# A nanobody against ribosomal protein bL21

The target was the bacterial large ribosomal subunit protein bL21: MSYAIIETGGKQYRVEVGRFYDVELLEAEPDSKLTIDKVLFANLDGDISIGQPIVDNASVEVTVLRHLKAKKVIVYKMRPKKKTRRKNGHRQPLSRIMVEAINLSGKAA

The starting nanobody, numbered sequentially like the target, was: QVQLQESGGGLVQPGGSLRLSCAASGSISNIEGLGWYRQPPGKQREWVATILPSGTPLYADSVKGRFAISRDNAKNTVYLQMNDLKPEDTAVYYCNAESDDTESWGQGTQVTVSS

The two are predicted to dock like this:
């Protein structure tokens, strides 16, 4: 089994080749390719690399599909005596990516 | 739900070709990717190819230049043309559809590359 843990937008994601993930918004055009160099951990068919904190010579190649908003989350205050504000939904901006490859020192998954 | 039906598998000699088909039916709107995975004997399932809604094909490095994915939107069918087949391509090939928060798999079709 091959997977990597990447960091982007201050969050970490466990990714596998061929899968789609919604990550924190990326500054890339839809249908463009992007390389993520912040790889914290990689397992390429049992060949494990652990970052200290970043795995050297590791990268994850992705294609950005589109940008979207996360599901609506309702945020309200716990002050029931005065409800003068309307409930507002919050939708985090995200980018949907497809993972094409996990590279480590010239190897790929 | 999306329902997927594969066909086209079989026995072929090294260097030969096969074309796999995957017909999609059901709730097929909002499919983000249609593609193929394979499971070689005694190994875990691995990604082979995906065709994006834009029509852009993506391939695993092991099959680039030998396999071609395409889609016929009128028939809601995705194809995998496999050329220059090698014994290591022997696997059960699965069609996969990913949409929103759901994922669908076909039943699989056996491809055997042997002398």
């Amino acid at each position: 089994m091959s997977y990597a843990i990447i960091e982007t937008g201050g969050k970490q994601y466990r990714v596998e080749v061929g899968r789609f993930y919604d990550v924190e918004l990326l500054e890339a055009e839809p249908d463009s390719k992007l390389t993520i160099d912040k790889v914290l951990f990689a397992n390429l068919d049992g060949d494990i690399s652990i970052g200290q904190p970043i795995v050297d010579n590791a990268s994850v190649e992705v294609t950005v599909l589109r940008h979207l908003k996360a599901k609506k989350v309702i945020v309200y205050k716990m002050r029931p005596k005065k409800k003068t504000r309307r409930k507002n939904g919050h939708r985090q901006p995200l980018s949907r990516i497809m993972v094409e490859a996990i590279n480590l020192s010239g190897k790929a998954a | 739900q999306v329902q997927l039906q594969e066909s086209g598998g079989g026995l072929v000699q090294p260097g030969g070709s096969l074309r796999l088909s995957c017909a999609a039916s059901g709730s097929i709107s909002n499919i983000e990717g249609l593609g193929w995975y394979r499971q070689p004997p005694g190994k875990q399932r691995e990604w082979v190819a995906t065709i994006l809604p834009s029509g852009t094909p993506l391939y695993a490095d092991s099959v680039k230049g030998r396999f071609a994915i395409s889609r016929d939107n009128a028939k809601n069918t995705v194809y995998l043309q496999m050329n220059d087949l090698k014994p290591e391509d022997t696997a059960v090939y699965y069609c996969n559809a990913e949409s929103d928060d759901t994922e669908s798999w076909g039943q699989g079709t056996q491809v055997t590359v042997s002398s």

All structures and effects on binding described here were computed, and none was measured.

## 1. Mutant E32D

The binder's Glu32, in CDR1, formed salt bridges with the target's Arg66 and Arg96 and lay against the latter. Engineered into the starting design, E32D tightened predicted binding, and this mutant became the reference, the best design so far. Asp32 kept these interactions and added contact with the target's Phe20 and Leu65. The shorter side chain probably let the loop settle closer without giving up its charge pairing.

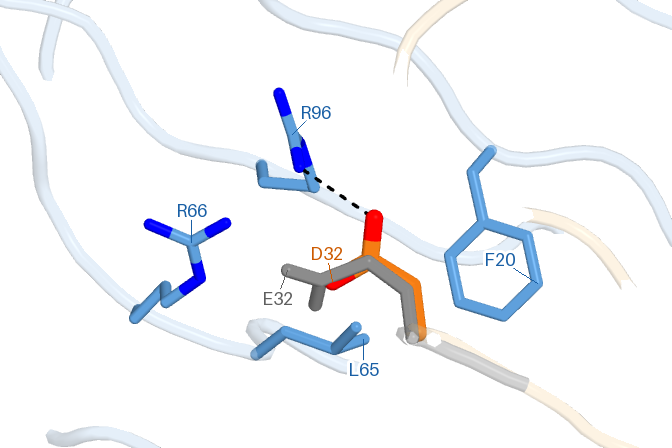
E32D beside the target's Phe20, Leu65, Arg66 and Arg96, with the old side chain gray, the new one orange and target residues blue. In every panel, a dashed line is a polar contact in that particular model; the discussion ignores those that don't recur across predictions.

## 2. Mutant L58Y

Leu58, in the binder's CDR2, rested against the target's Met98 and Glu100. L58Y seemed to diminish predicted affinity sharply, and the reference stood. The mutant could not be placed reliably on the target, so its contacts were unknown. A rigid aromatic ring may have fitted poorly where leucine had sat.

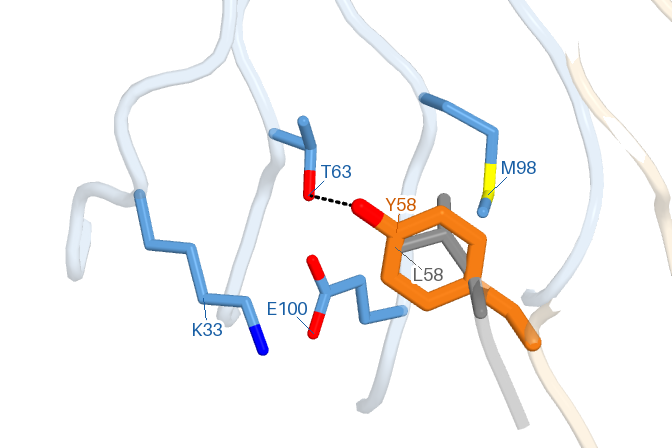
L58Y with the target's Lys33, Thr63, Met98 and Glu100.

## 3. Mutant S99D

The binder's Ser99, in CDR3, had no lasting contact with the target. When S99D was applied, predicted binding went up, and the change joined E32D in the reference. Asp99 only grazed the target's Phe20, while the binder's Trp47 lost contact with the target's Met98, and its Leu52 with Phe20. These contacts did not explain the gain, which may have come from an effect on loop shape.

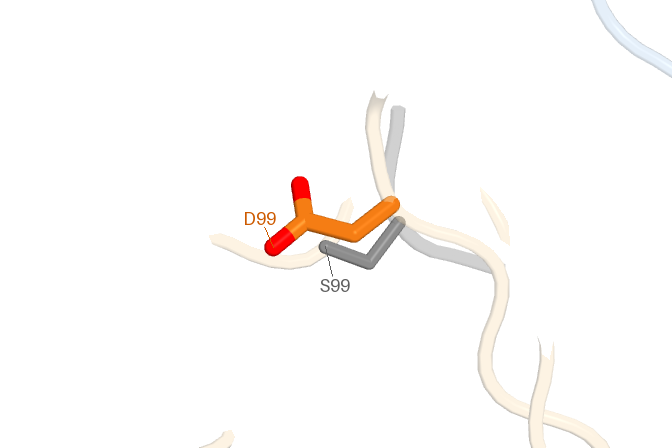
S99D, with no target residue near enough to be drawn.

## 4. Mutant P53R

Pro53, in the binder's CDR2, did not engage the target consistently. In this binder, P53R reduced predicted binding and was not kept. Arg53 brought a positive charge near the target's Arg66. The binder's Asp32 also lost contact with the target's Phe20, although Trp47 regained Met98. Repulsion between the arginines was a likely cause, perhaps together with the loss of proline's restraint on the loop.

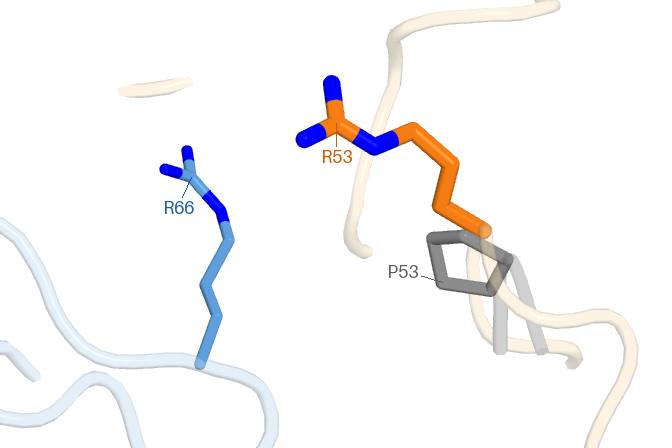
P53R near the target's Arg66.

## 5. Mutant E103D

The binder's Glu103, in CDR3, formed a salt bridge with the target's Arg19. The computed result for E103D was much weaker binding, and glutamate stayed. Asp103 still paired with Arg19. Elsewhere, the binder's Thr50 and Leu52 met the target's Phe20 and Trp47 met Met98, while Asp32 left Leu65. Holding the bridge with a shorter side chain may have pulled the binder into a poorer position.

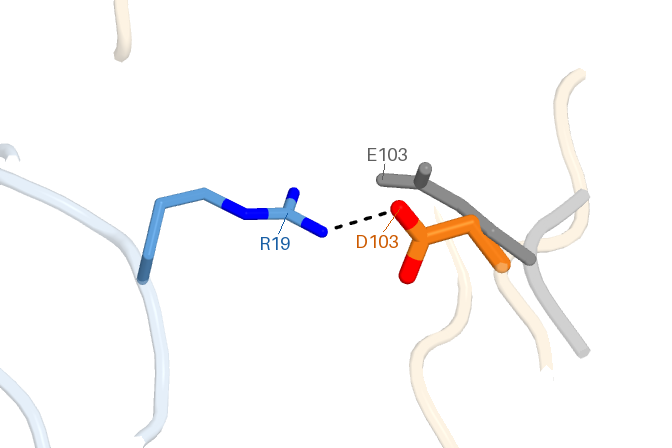
E103D with the target's Arg19.

## 6. Mutant D32P

The binder's Asp32 touched the target's Phe20, Leu65 and Arg96 and paired its charge with Arg66 and Arg96. With D32P in place, predicted binding was weaker than for the reference, which was retained. Pro32 touched only Phe20. Having no charge, it could not complement the arginines, which probably accounted for the decline.

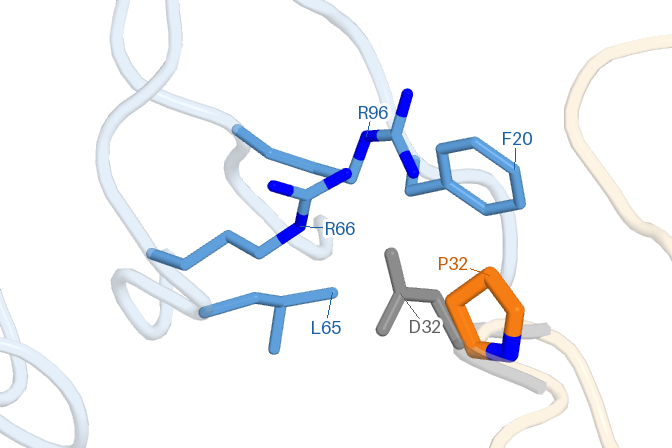
D32P with the target's Phe20, Leu65, Arg66 and Arg96.

## 7. Mutant D32W

The same binder aspartate, salt-bridged to the target's Arg66 and Arg96, was next replaced by tryptophan. Introduced into the reference, D32W greatly loosened modelled binding and was discarded. Trp32 lay against the target's Phe20 and Arg96 but made no salt bridge. The binder's Trp47 and Thr50 gained contact with the target's Met98, and Thr50 with Phe20 as well. Added nonpolar contact apparently could not replace the charge pairing.

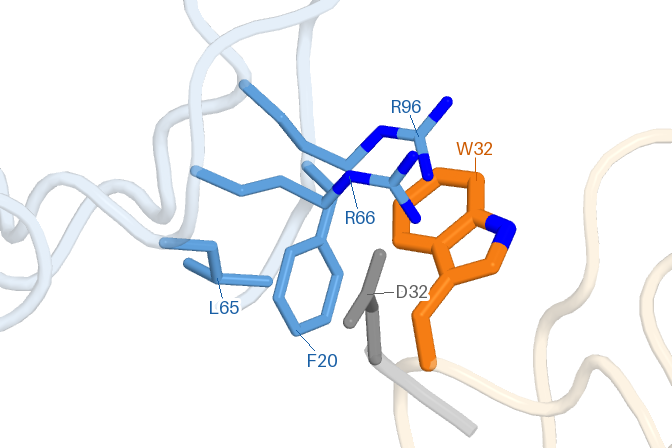
D32W with the target's Phe20, Leu65, Arg66 and Arg96.

## 8. Mutant E98A

Glu98, in the binder's CDR3, formed a salt bridge with the target's Arg19 and leaned on Phe20. E98A seemed to leave predicted affinity intact, and the reference did not change. Ala98 lost the bridge and merely brushed Phe20. The glutamate thus appeared dispensable, possibly because the binder's Glu103 also paired with Arg19.

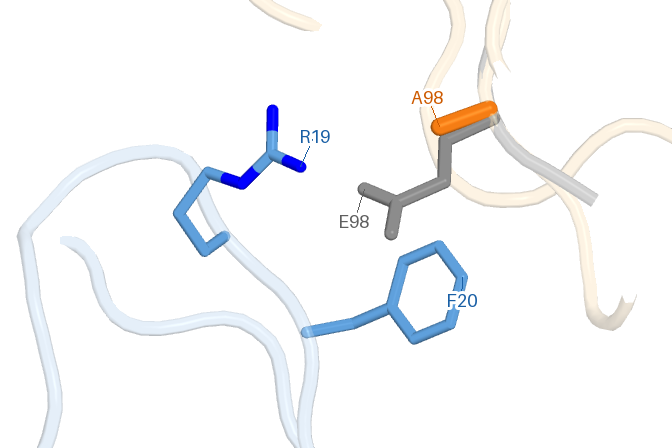
E98A with the target's Arg19 and Phe20.

## 9. Mutant L58Y, with Asp99 present

The binder's Leu58 still lay against the target's Met98 and Glu100 in the reference that included S99D. When L58Y was applied to this background, predicted binding fell steeply, and leucine stayed. Again no dependable binding arrangement emerged, suggesting that the ring was unsuitable whichever of the two residues occupied binder position 99.

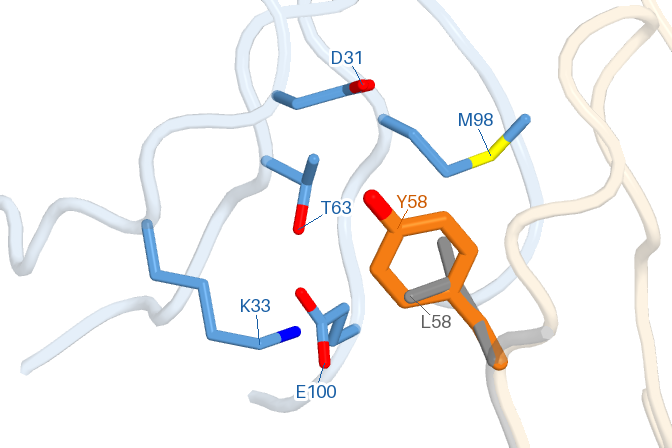
L58Y overlaid on the earlier design's pose, with the target's Asp31, Lys33, Thr63, Met98 and Glu100.

## 10. Mutant T102G

The binder's Thr102, in CDR3, made no persistent contact with the target. In this binder, T102G markedly reduced computed binding and was dropped. Gly102 made none either, and the only new contact was between the binder's Trp47 and the target's Met98. The contacts did not account for the loss. Glycine may have made the backbone beside Glu103 too flexible.

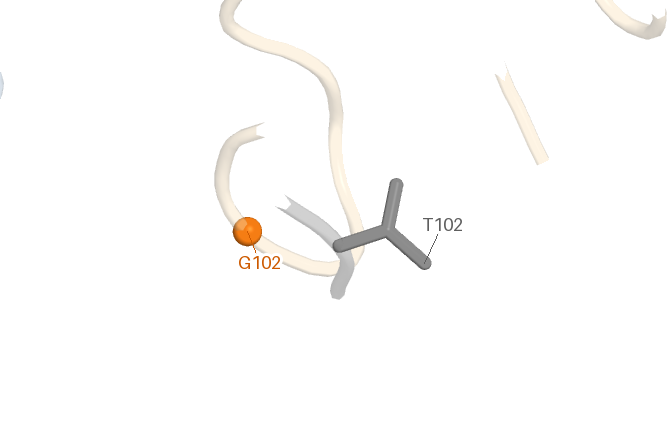
T102G, with no target residue within drawing distance.

## 11. Mutant E98Y

Tyrosine next replaced the binder's Glu98, which touched the target's Arg19 and Phe20. The calculation for E98Y gave weaker binding, so the reference stood. Tyr98 lay against the target's Phe20 and Arg96, and the binder's Trp47 and Thr50 reached the target's Met98. The binder's Asp101, however, came close to the like-charged Asp22 of the target. Since alanine had been tolerated, the lost salt bridge was an unlikely explanation by itself. More probably, the bulky ring shifted CDR3 unfavorably.

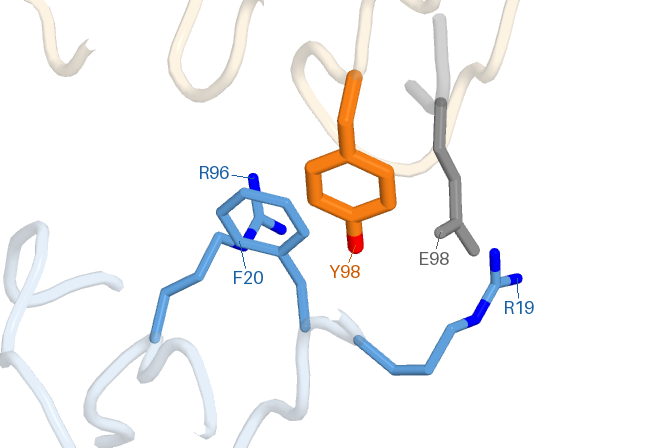
E98Y with the target's Arg19, Phe20 and Arg96.

## 12. Mutant L58E

This change put an acid in place of the binder's Leu58, the neighbor of the target's Met98 and Glu100. With L58E in place, predicted binding was far weaker than for the reference, and the change was rejected. The mutant's position on the target was uncertain. A carboxylate would be expected to suit neither the nonpolar methionine nor the negative glutamate. Together with the tyrosine results, this suggested a need for a moderately sized aliphatic side chain.

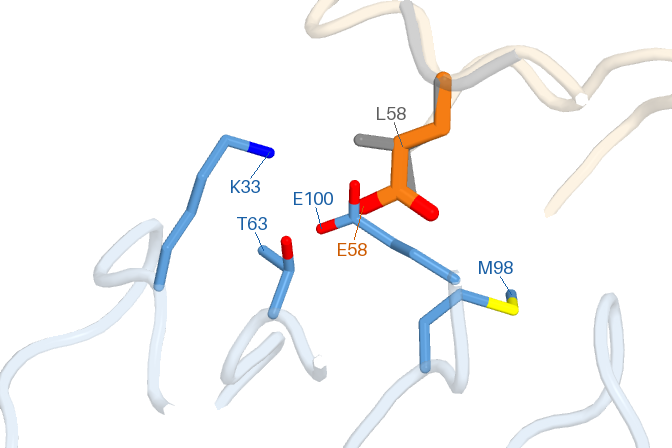
L58E overlaid on the earlier design's pose, with the target's Lys33, Thr63, Met98 and Glu100.

## 13. Mutant T50L

Thr50, in the binder's CDR2, only skimmed the target's Gly18 and Met98. Built into the reference, T50L loosened predicted binding severely and was not adopted. Leu50 pressed against the target's Phe20 and Met98, and the binder's Trp47 also reached Met98. However, the binder's Asp32 lost Phe20 and Leu65, and its Leu58 lost Met98. The larger side chain probably acted as a wedge, making its own contacts at the expense of others.

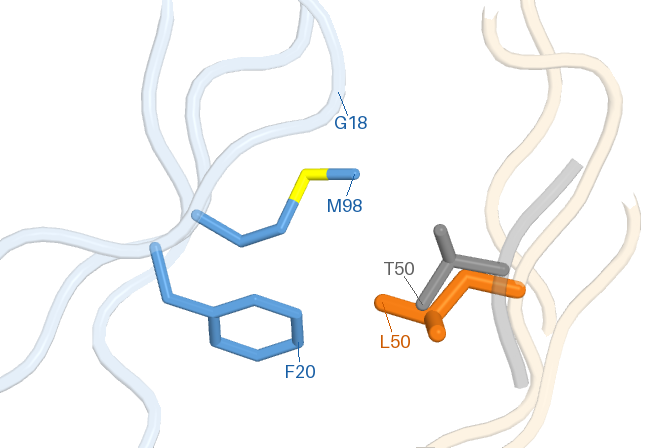
T50L with the target's Gly18, Phe20 and Met98.

## 14. Mutant D99N

The binder's Asp99 had only glancing contact with the target's Phe20. D99N seemed to leave computed affinity essentially unchanged, and aspartate was retained. Asn99 lightly touched the target's Phe20 and Arg96. Because the neutral amide served about as well, the earlier gain over serine probably owed more to side-chain shape or hydrogen bonding than to charge.

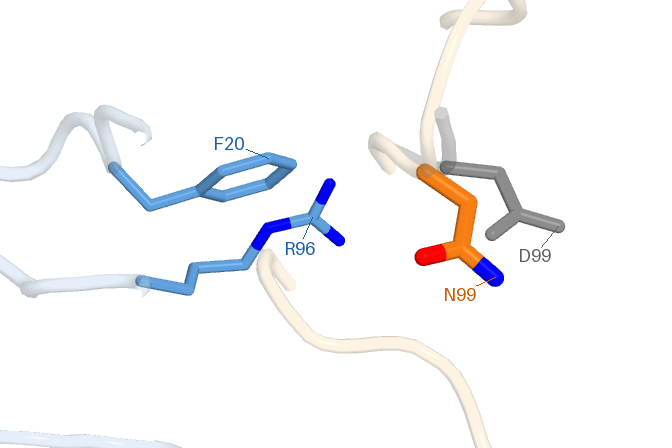
D99N with the target's Phe20 and Arg96.

## 15. Mutant S54E

Ser54, in the binder's CDR2, formed a hydrogen bond with the target's Asp31. When S54E was applied, predicted binding dropped sharply, and serine stayed. No trustworthy pose was obtained. A plausible reason was that a small hydrogen-bond donor had given way to a longer, negative side chain that Asp31 would repel.

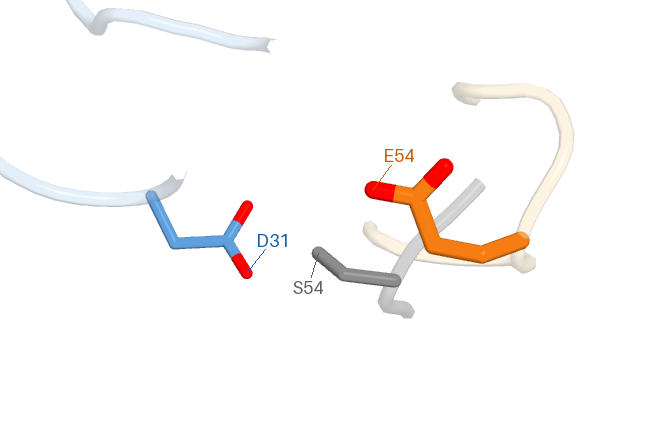
S54E with the target's Asp31.

## 16. Mutant L52N

The binder's Leu52, also in CDR2, sat against the target's Leu65. In this binder, L52N greatly reduced predicted binding and was set aside. Asn52 left Leu65 and formed a hydrogen bond with the target's Asp31, while the binder's Thr50 gained contact with the target's Met98. The new polar bond was apparently a poor exchange for the hydrophobic contact between the leucines.

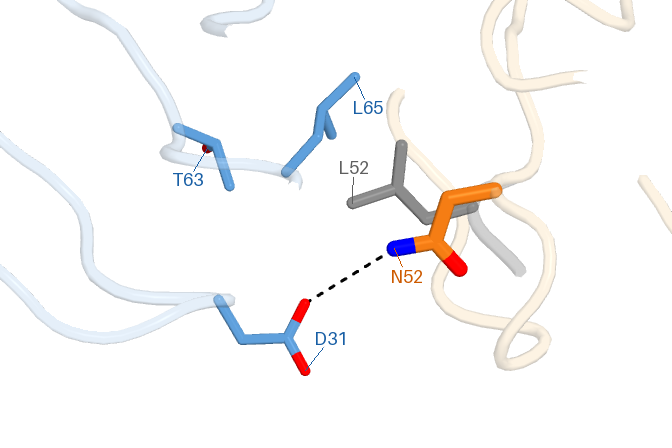
L52N with the target's Asp31, Thr63 and Leu65.

## 17. Mutant D32V

Valine was tried in place of the binder's Asp32, which touched the target's Phe20 and Leu65 and paired with Arg66 and Arg96. The computed outcome of D32V was far weaker binding, leaving the reference in place. Val32 touched Phe20 and Arg96 without salt bridges, and the binder's Trp47 and Thr50 gained the same contacts as in D32W. As valine is close to aspartate in size, the missing charge was the likeliest fault shared by the nonpolar replacements.

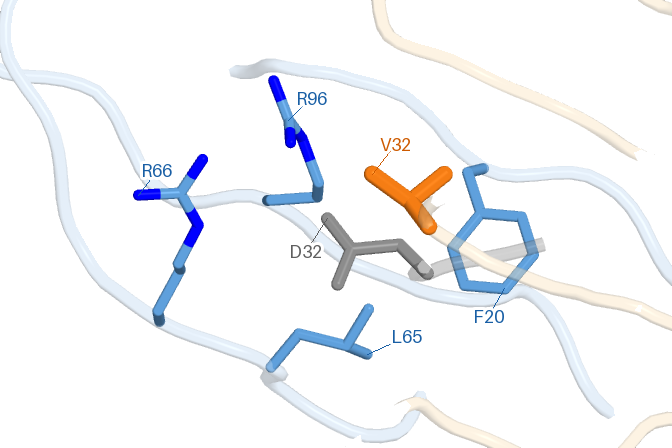
D32V with the target's Phe20, Leu65, Arg66 and Arg96.

## 18. Mutant E103W

Here tryptophan replaced the binder's Glu103, the salt-bridge partner of the target's Arg19. With E103W in place, modelled binding was much weaker than for the reference, so glutamate was kept. Trp103 lay against Arg19 without pairing its charge. The binder's Trp47 and Thr50 gained the target's Met98, and Leu52 gained Phe20. Since aspartate had also fared badly, this position appeared to need both the charge and the reach of glutamate.

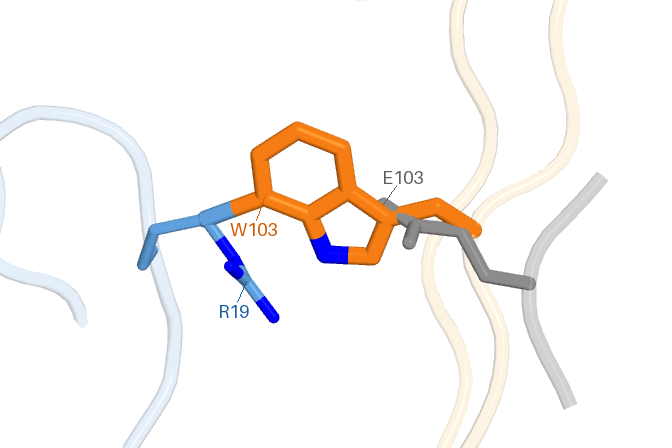
E103W with the target's Arg19.

## 19. Mutant D100Y

Asp100, in the binder's CDR3, formed a salt bridge with the target's Arg96. Engineered into the reference, D100Y loosened predicted binding and was not carried forward. Tyr100 only brushed the target's Phe20 and Arg96, so the ring probably offered too little to repay the lost charge pair.

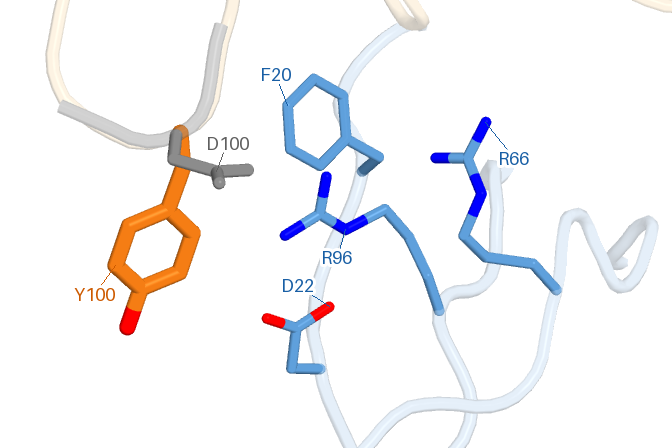
D100Y with the target's Phe20, Asp22, Arg66 and Arg96.

## The final design and what the target favored

The best design overall carried E32D and S99D. It was predicted to bind much better than the starting nanobody, with moderate confidence in the modelled interface.

Its sequence was: QVQLQESGGGLVQPGGSLRLSCAASGSISNIDGLGWYRQPPGKQREWVATILPSGTPLYADSVKGRFAISRDNAKNTVYLQMNDLKPEDTAVYYCNAEDDDTESWGQGTQVTVSS

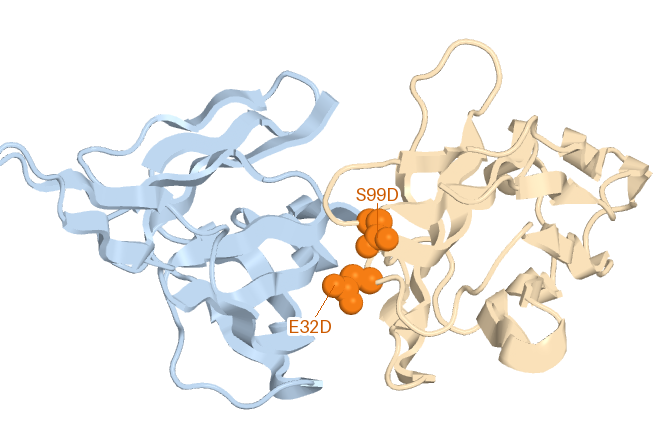
The final complex, with the target pale blue, the binder pale orange and the side chains that differ from the start shown as orange spheres.

The predictions favored acids of the proper length facing the target's arginines: a short Asp32 for Arg66 and Arg96, Asp100 for Arg96, and a longer Glu103 for Arg19. Binder position 98 tolerated alanine despite the loss of a salt bridge, and position 99 did about equally well with aspartate or asparagine.

In CDR2, they favored aliphatic Leu52 against the target's Leu65, Leu58 against its Met98 and Glu100, and a small donor, Ser54, for its Asp31. The binder's framework completed the interface, although these positions were never varied. Tyr37 and Gln44 formed hydrogen bonds to the backbone of the target's Gly18 and Met1, respectively, and Trp47 lay against its Val17, Gly18 and Glu100.

The predictions disfavored like charges near the target's Arg66, Asp31 or Glu100, nonpolar replacements at binder position 32, extra bulk at 50, aromatic rings at 58, 98, 100 or 103, and glycine at 102. Added nonpolar contacts did not help when they came at the cost of the charge pairing and close fit already in place.